# Shaping a nanobody for the aromatic and charged face of CspC

How do you cover exposed aromatic rings when they are surrounded by charged side chains that are costly to pull out of water? That is the problem posed by this site on the bacterial cold shock protein CspC.

Target sequence: MPQGSIKKLTDKGFGFIDLGNGKDLFFHASALQNTSFEELYEGQQVEFTEGQGPKGPRAEDVTPA

Starting nanobody: DVQLVESGGGLVQPGGSLRLSCAASGDLSNLIVMGWYRQAPGKQRELVATIFSDGYTFYADSVKGRFTISRDNAKNTVYLQMNSLRPEDTAVYYCNADIWVTPSEYEEYWGQGTLVTVSS

Here is the predicted structure of the unmutated complex.
């Protein structure tokens, strides 16, 4: 499973994962597995599946690493 | 460019209901999320509810079970149905939208607000 660290969390229920290559990957709260949005923190390591959103790739099945 | 216009605010008794509307105009093809914030006198603006472009909804704990956000795509309008209103729900309610500018950047748009007063 790809891994990254949470770079940004918004109070609106979406955030970005730092992929470590200078690019960030969007996710919103519906993508979370085994956690809730309120439990997340910036810098947290997560596993995810890369999927496709309306405007490009986004993270799906996001779980704490 | 996007413009947001709120309506539906007013005075209501505790236990009552109101439905807020936010009419959006402009190019919404890059929409991430629309939603509602509120700000009571002397308090910070706080999230109430959001609805994402794919239809997923997200609520603040303080309103779960009482408020419902929905969207009419044909009218580009987001609604907030507020039930079981309490005096602590008194605030100016602001519509908000985030629009993609690039794959990793977005821009926020805000309405001017609509006042909701819950008082006997």
């Amino acid at each position: 499973m790809p891994q990254g660290s949470i770079k940004k969390l918004t109070d609106k229920g979406f955030g970005f994962i730092d992929l470590g290559n200078g690019k960030d990957l969007f996710f919103h709260a519906s993508a979370l597995q085994n956690t809730s949005f309120e439990e997340l923190y910036e810098g947290q390591q997560v596993e995810f599946t890369e999927g496709q959103g309306p405007k490009g790739p986004r993270a799906e099945d996001v779980t704490p690493a | 460019d996007v413009q947001l216009v709120e309506s539906g605010g007013g005075l209501v008794q505790p236990g009552g209901s109101l439905r807020l509307s936010c009419a959006a105009s402009g190019d919404l093809s890059n929409l991430i999320v629309m939603g509602w914030y509120r700000q009571a006198p002397g308090k910070q603006r706080e999230l109430v509810a959001t609805i994402f472009s794919d239809g997923y909804t997200f609520y603040a704990d303080s309103v779960k079970g009482r408020f419902t956000i929905s969207r009419d795509n044909a009218k580009n309008t987001v609604y907030l149905q507020m039930n079981s209103l309490r005096p602590e729900d008194t605030a100016v309610y602001y519509c908000n939208a985030d629009i993609w500018v690039t794959p990793s950047e977005y821009e926020e748009y805000w309405g001017q607000g609509t006042l909701v007063t819950v008082s006997s």

The target's strands display F14, F16, F26 and H28, with K12 and K55 on loops and F37 and E38 in a helix. Numbering runs sequentially along each chain, without an antibody scheme. Every complex here is a computed model, so all binding outcomes are predicted rather than measured. Each mutant is built on the best design so far, the parent sequence.

## 1. W100F

Binder W100, in CDR3, rests against target F16, F26 and K55. W100F is expected to raise affinity for the target, and it joins the parent sequence.

Phenylalanine keeps all three partners. Binder I32, S104 and Y106 gain contacts with target F14, F16 and K8, respectively, while binder N30 loses its hold on target K55. The smaller ring probably lets its neighbors settle closer.

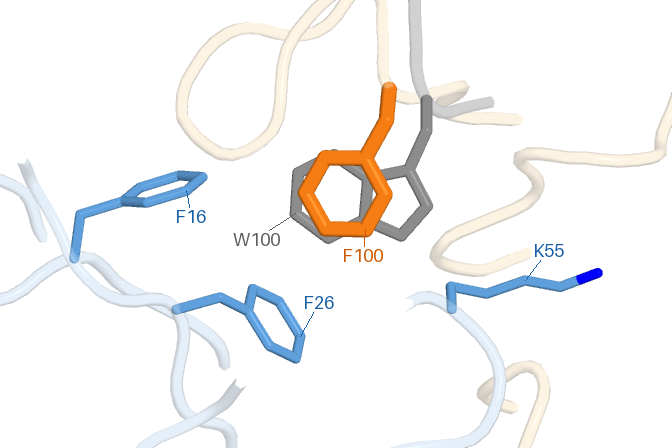
W100F beside target F16, F26 and K55, with the old side chain gray, the new one orange and target residues blue. Throughout, dashed lines are the polar contacts of just the one model drawn; the text counts only contacts that most of the models share.

## 2. S29W and L31Y

In CDR1, S29 makes a backbone hydrogen bond to target K55, which L31 only grazes. With S29W and L31Y, predicted binding comes out weaker than for the parent sequence.

The larger side chains add no contacts, and binder F52 and F58 lose touch with target G13 and A29, respectively. Extra bulk may shift how the nanobody sits.

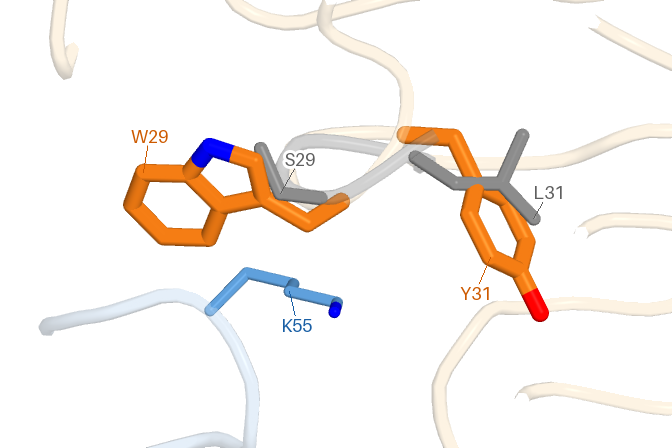
S29W and L31Y with target K55.

## 3. D98W

D98, in CDR3, lies against target K12 and forms a salt bridge with it. Carrying D98W, the modelled complex appears far less stable than the parent's.

No reliable binding geometry emerges. The swap removes a charge partner and likely crowds the lysine with a large ring.

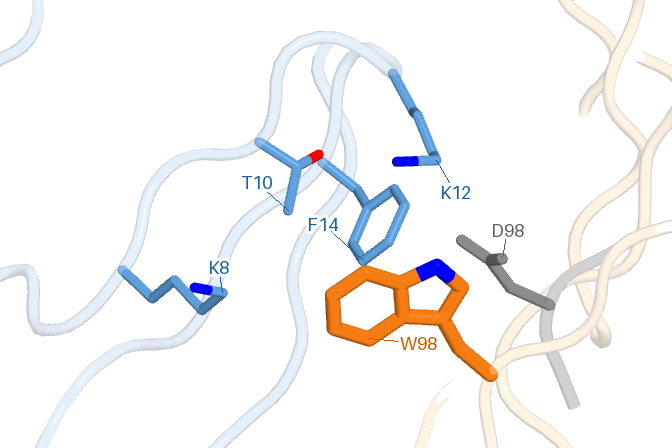
D98W with target K8, T10, K12 and F14.

## 4. F52G

F52, in CDR2, covers target G13, F14, F26 and H28. F52G is expected to lower affinity.

The mutant cannot be placed with confidence, but deleting the ring presumably leaves a gap over the target's aromatic patch.

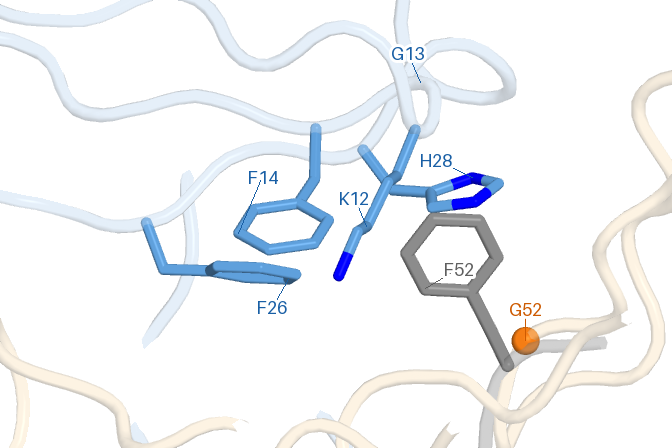
F52G with target G13, F14, F26 and H28.

## 5. F100L

Binder F100 contacts target F16, F26 and K55. With F100L, computed binding comes out far weaker than for the parent sequence.

The new contacts are uncertain. Leucine is hydrophobic too, so the result suggests that these target rings favor a flat aromatic partner.

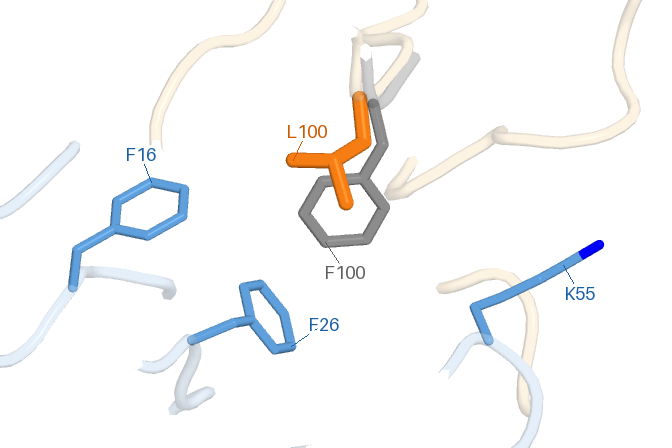
F100L with target F16, F26 and K55.

## 6. N30D and D98L

N30, in CDR1, brushes target K55, while binder D98 pairs with target K12. Carrying N30D and D98L, the predicted complex appears much less stable than the parent's.

There is no dependable structure to inspect. A nonpolar side chain beside the lysine could be the trouble, as suspected for D98W, though N30D may contribute.

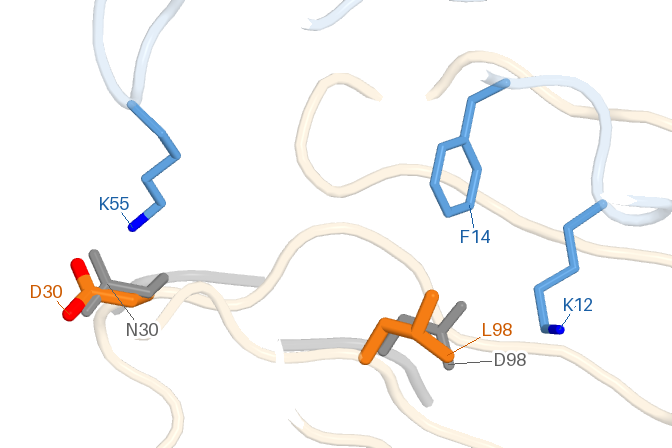
D98L and N30D with target K12, F14 and K55.

## 7. F58D and F100N

F58, in CDR2, sits on target K12, G13 and A29, and binder F100 on target F16, F26 and K55. Together, F58D and F100N are expected to reduce affinity.

The binding geometry is unresolved. Trading two rings for short polar groups probably sacrifices packing, but their effects cannot be separated.

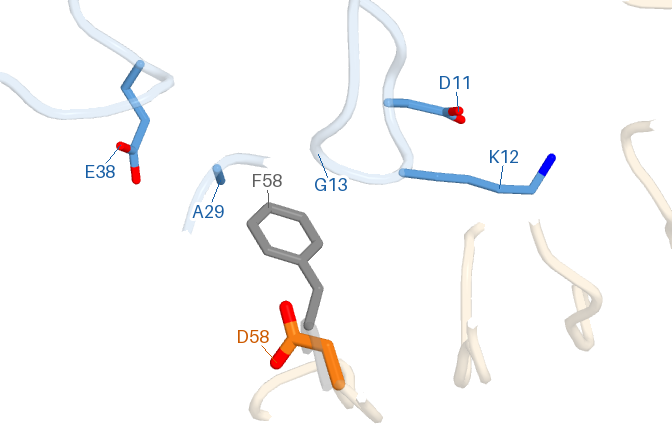
F58D with target D11, K12, G13, A29 and E38.

## 8. Y56F and F58Y

In CDR2, Y56 lies along target H28, A29 and S30, and F58 along target K12, G13 and A29. With Y56F and F58Y, predicted binding comes out stronger, and both swaps enter the parent sequence.

F56 keeps the same partners without a hydroxyl. Y58 retains its packing, reaches target F37 and hydrogen-bonds to target E38. That bond is a plausible source of the gain, although neither swap is tested alone.

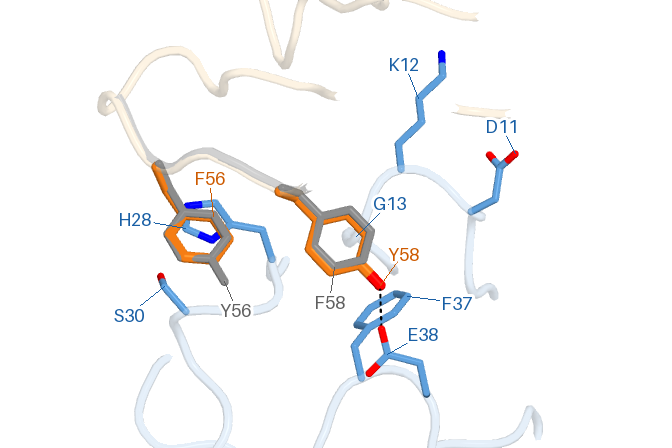
F58Y and Y56F with target K12, H28, S30, F37 and E38.

## 9. S29D

Binder S29 holds target K55 through a backbone hydrogen bond. Carrying S29D, the modelled complex appears about as stable as the parent's, and the swap is not kept.

The backbone bond survives, and binder Y106 gains a hydrogen bond to target K8. The aspartate forms no salt bridge with the nearby lysine, which may be why its charge adds little.

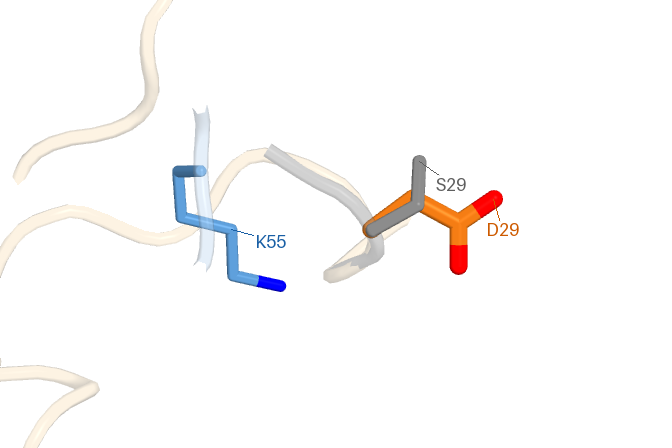
S29D with target K55.

## 10. Y58F and D98S

Binder Y58 hydrogen-bonds to target E38, while binder D98 touches target F14 and pairs with target K12. Y58F and D98S are expected to leave affinity roughly intact, so the parent sequence stands.

Both positions keep their packing but lose those polar links. Around target K12, binder Y37 gains a hydrogen bond and binder E108 makes contact, while binder N96 loses its bond. The salt bridge thus seems dispensable, perhaps because a small polar serine lets neighbors compensate.

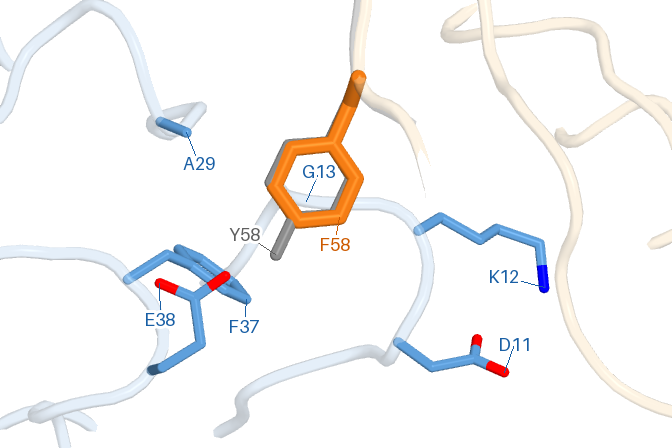
Y58F with target K12, G13, A29, F37 and E38.

## 11. F56W and S104A

Binder F56 meets target H28, A29 and S30, and S104, in CDR3, meets target F16 and D24. With F56W and S104A, computed binding comes out far weaker than for the parent sequence.

W56 finds no new partners, and A104 hardly reaches the old ones. Binder D54 loses its hydrogen bond to target H28, and binder F52 and S53 slip off target F26 and K55, respectively. The larger ring may displace CDR2, the serine may be missed, or both.

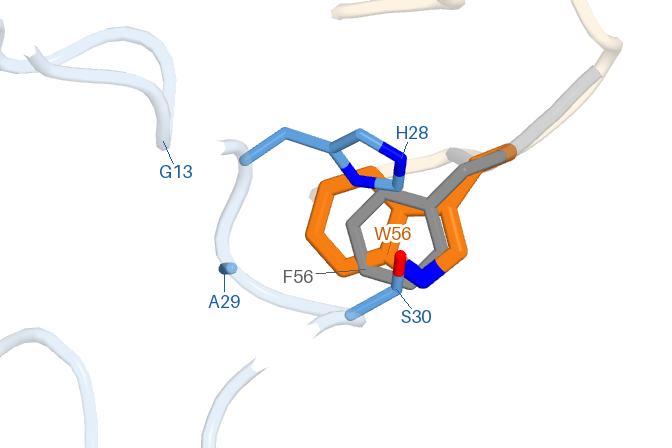
F56W with target G13, H28, A29 and S30.

## 12. L31G

Binder L31 makes only glancing contact with target K55. Carrying L31G, the predicted complex appears less stable than the parent's.

Glycine is equally peripheral, so direct contacts explain little. Binder S53 does lose contact with target K55, hinting that leucine supports the shape of the loops.

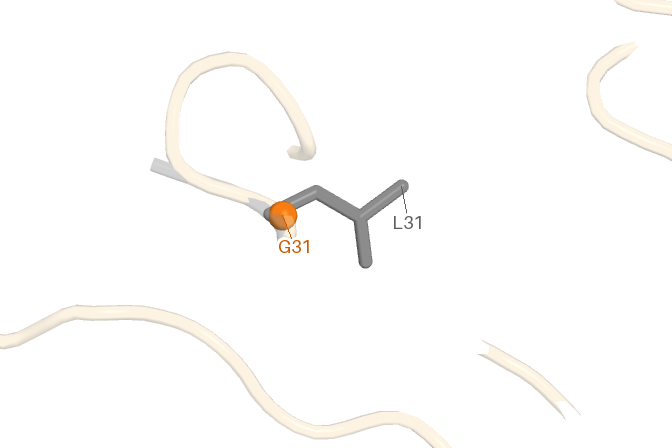
Close-up of L31G, with no target residue near enough to draw.

## 13. V33A and N96W

V33, in CDR1, touches target F14, and N96, in CDR3, hydrogen-bonds to target K12. V33A and N96W are expected to raise affinity, and both are carried forward.

A33 has no consistent target contact, while W96 lies against target K12. Binder T50 stops packing against that lysine, and binder F52 leaves target F26. Tryptophan can cover a lysine's hydrocarbon stem, and alanine may make room for it, but the gain belongs to the pair.

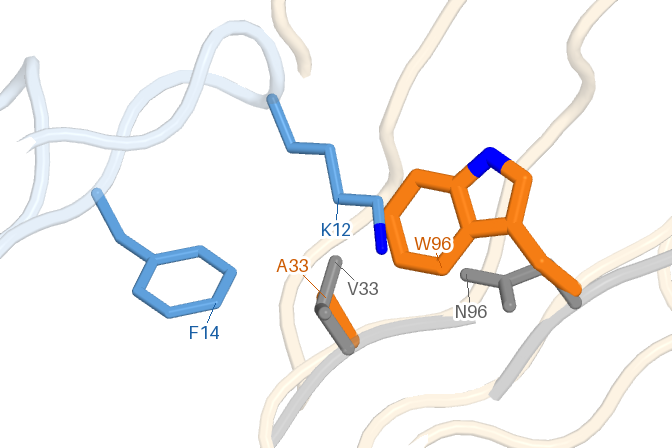
N96W and V33A with target K12 and F14.

## 14. F52T and Y58E

Binder F52 covers target G13, F14 and H28, while binder Y58 spans target K12, G13, A29, F37 and E38. With F52T and Y58E, predicted binding comes out much weaker than for the parent sequence.

No trustworthy arrangement is found. Likely causes are the loss of two rings and repulsion between the new glutamate and target E38.

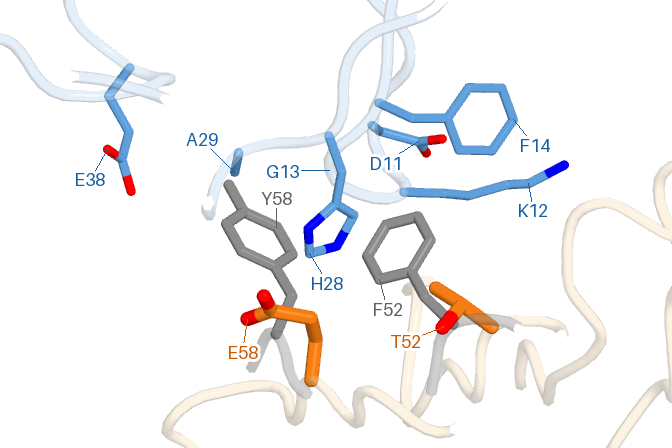
Y58E and F52T with target K12, F14, H28 and E38.

## 15. F52Y and F56Y

Binder F52 and F56 share target H28, with the first also touching target G13 and F14. Carrying F52Y and F56Y, the modelled complex appears far less stable than the parent's.

Y52 hydrogen-bonds to the backbone of target K12, G13 and F14, while Y56 packs as before. Earlier parents accommodate Y56, so suspicion falls on Y52, whose hydroxyl may cost more to bury than its bonds repay.

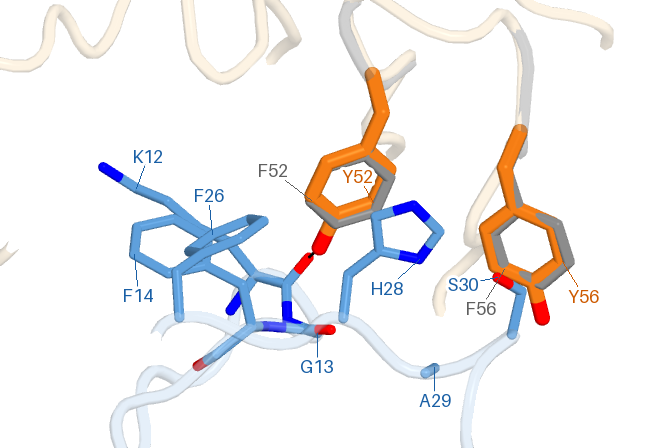
F52Y and F56Y with target K12, G13, F14, H28, A29 and S30.

## 16. D98G and Y106W

In CDR3, D98 engages target K12 and F14, and Y106 rests on target K8, F14 and F16. D98G and Y106W are expected to lower affinity sharply.

G98 makes no lasting contact, while W106 adds target T10. In the framework, Y37 gains a hydrogen bond to target K12 and L47 leaves target D11. Glycine may forfeit packing that serine preserves, or loosen the loop, though the tryptophan could also be responsible.

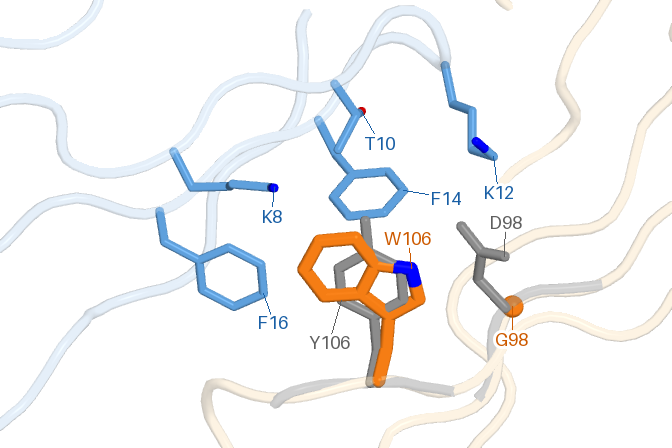
Y106W and D98G with target K8, T10, K12, F14 and F16.

## What CspC wants from a binder

The best design carries V33A, Y56F, F58Y, N96W and W100F: DVQLVESGGGLVQPGGSLRLSCAASGDLSNLIAMGWYRQAPGKQRELVATIFSDGFTYYADSVKGRFTISRDNAKNTVYLQMNSLRPEDTAVYYCWADIFVTPSEYEEYWGQGTLVTVSS

Its predicted binding is far better than the starting nanobody's, with moderate confidence in the modelled interface.

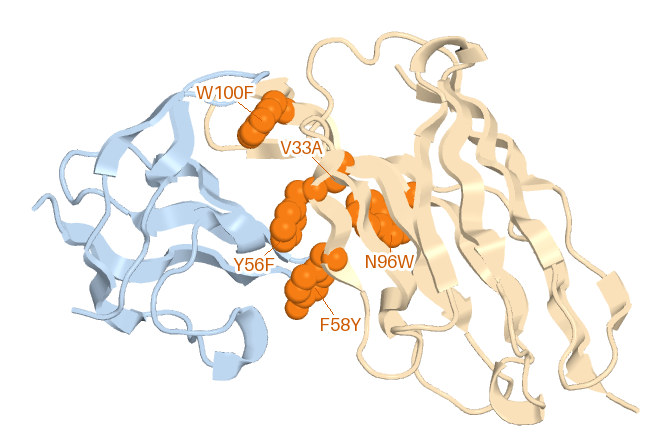
The final complex, with the target pale blue, the binder pale orange and side chains that differ from the start as orange spheres.

The predictions favor closely fitting rings over the target's aromatic patch: phenylalanine at binder position 100 against target F16 and F26, and at 52 against target F14 and H28. Alongside these, they favor binder F56 with Y58, whose hydroxyl can reach target E38.

Around target K12, they favor binder W96, paired with A33, and a small polar residue at 98. Aspartate supplies a salt bridge there, though serine is tolerated together with Y58F.

The predictions argue against removing the rings at binder positions 52 and 100, putting tryptophan at 98, or trimming L31 to glycine. Paired swaps also cast doubt on tyrosine at 52, tryptophan at 56, acids at 58, and leucine or glycine at 98. On this surface, fit appears to matter more than added bulk or extra hydrogen bonds.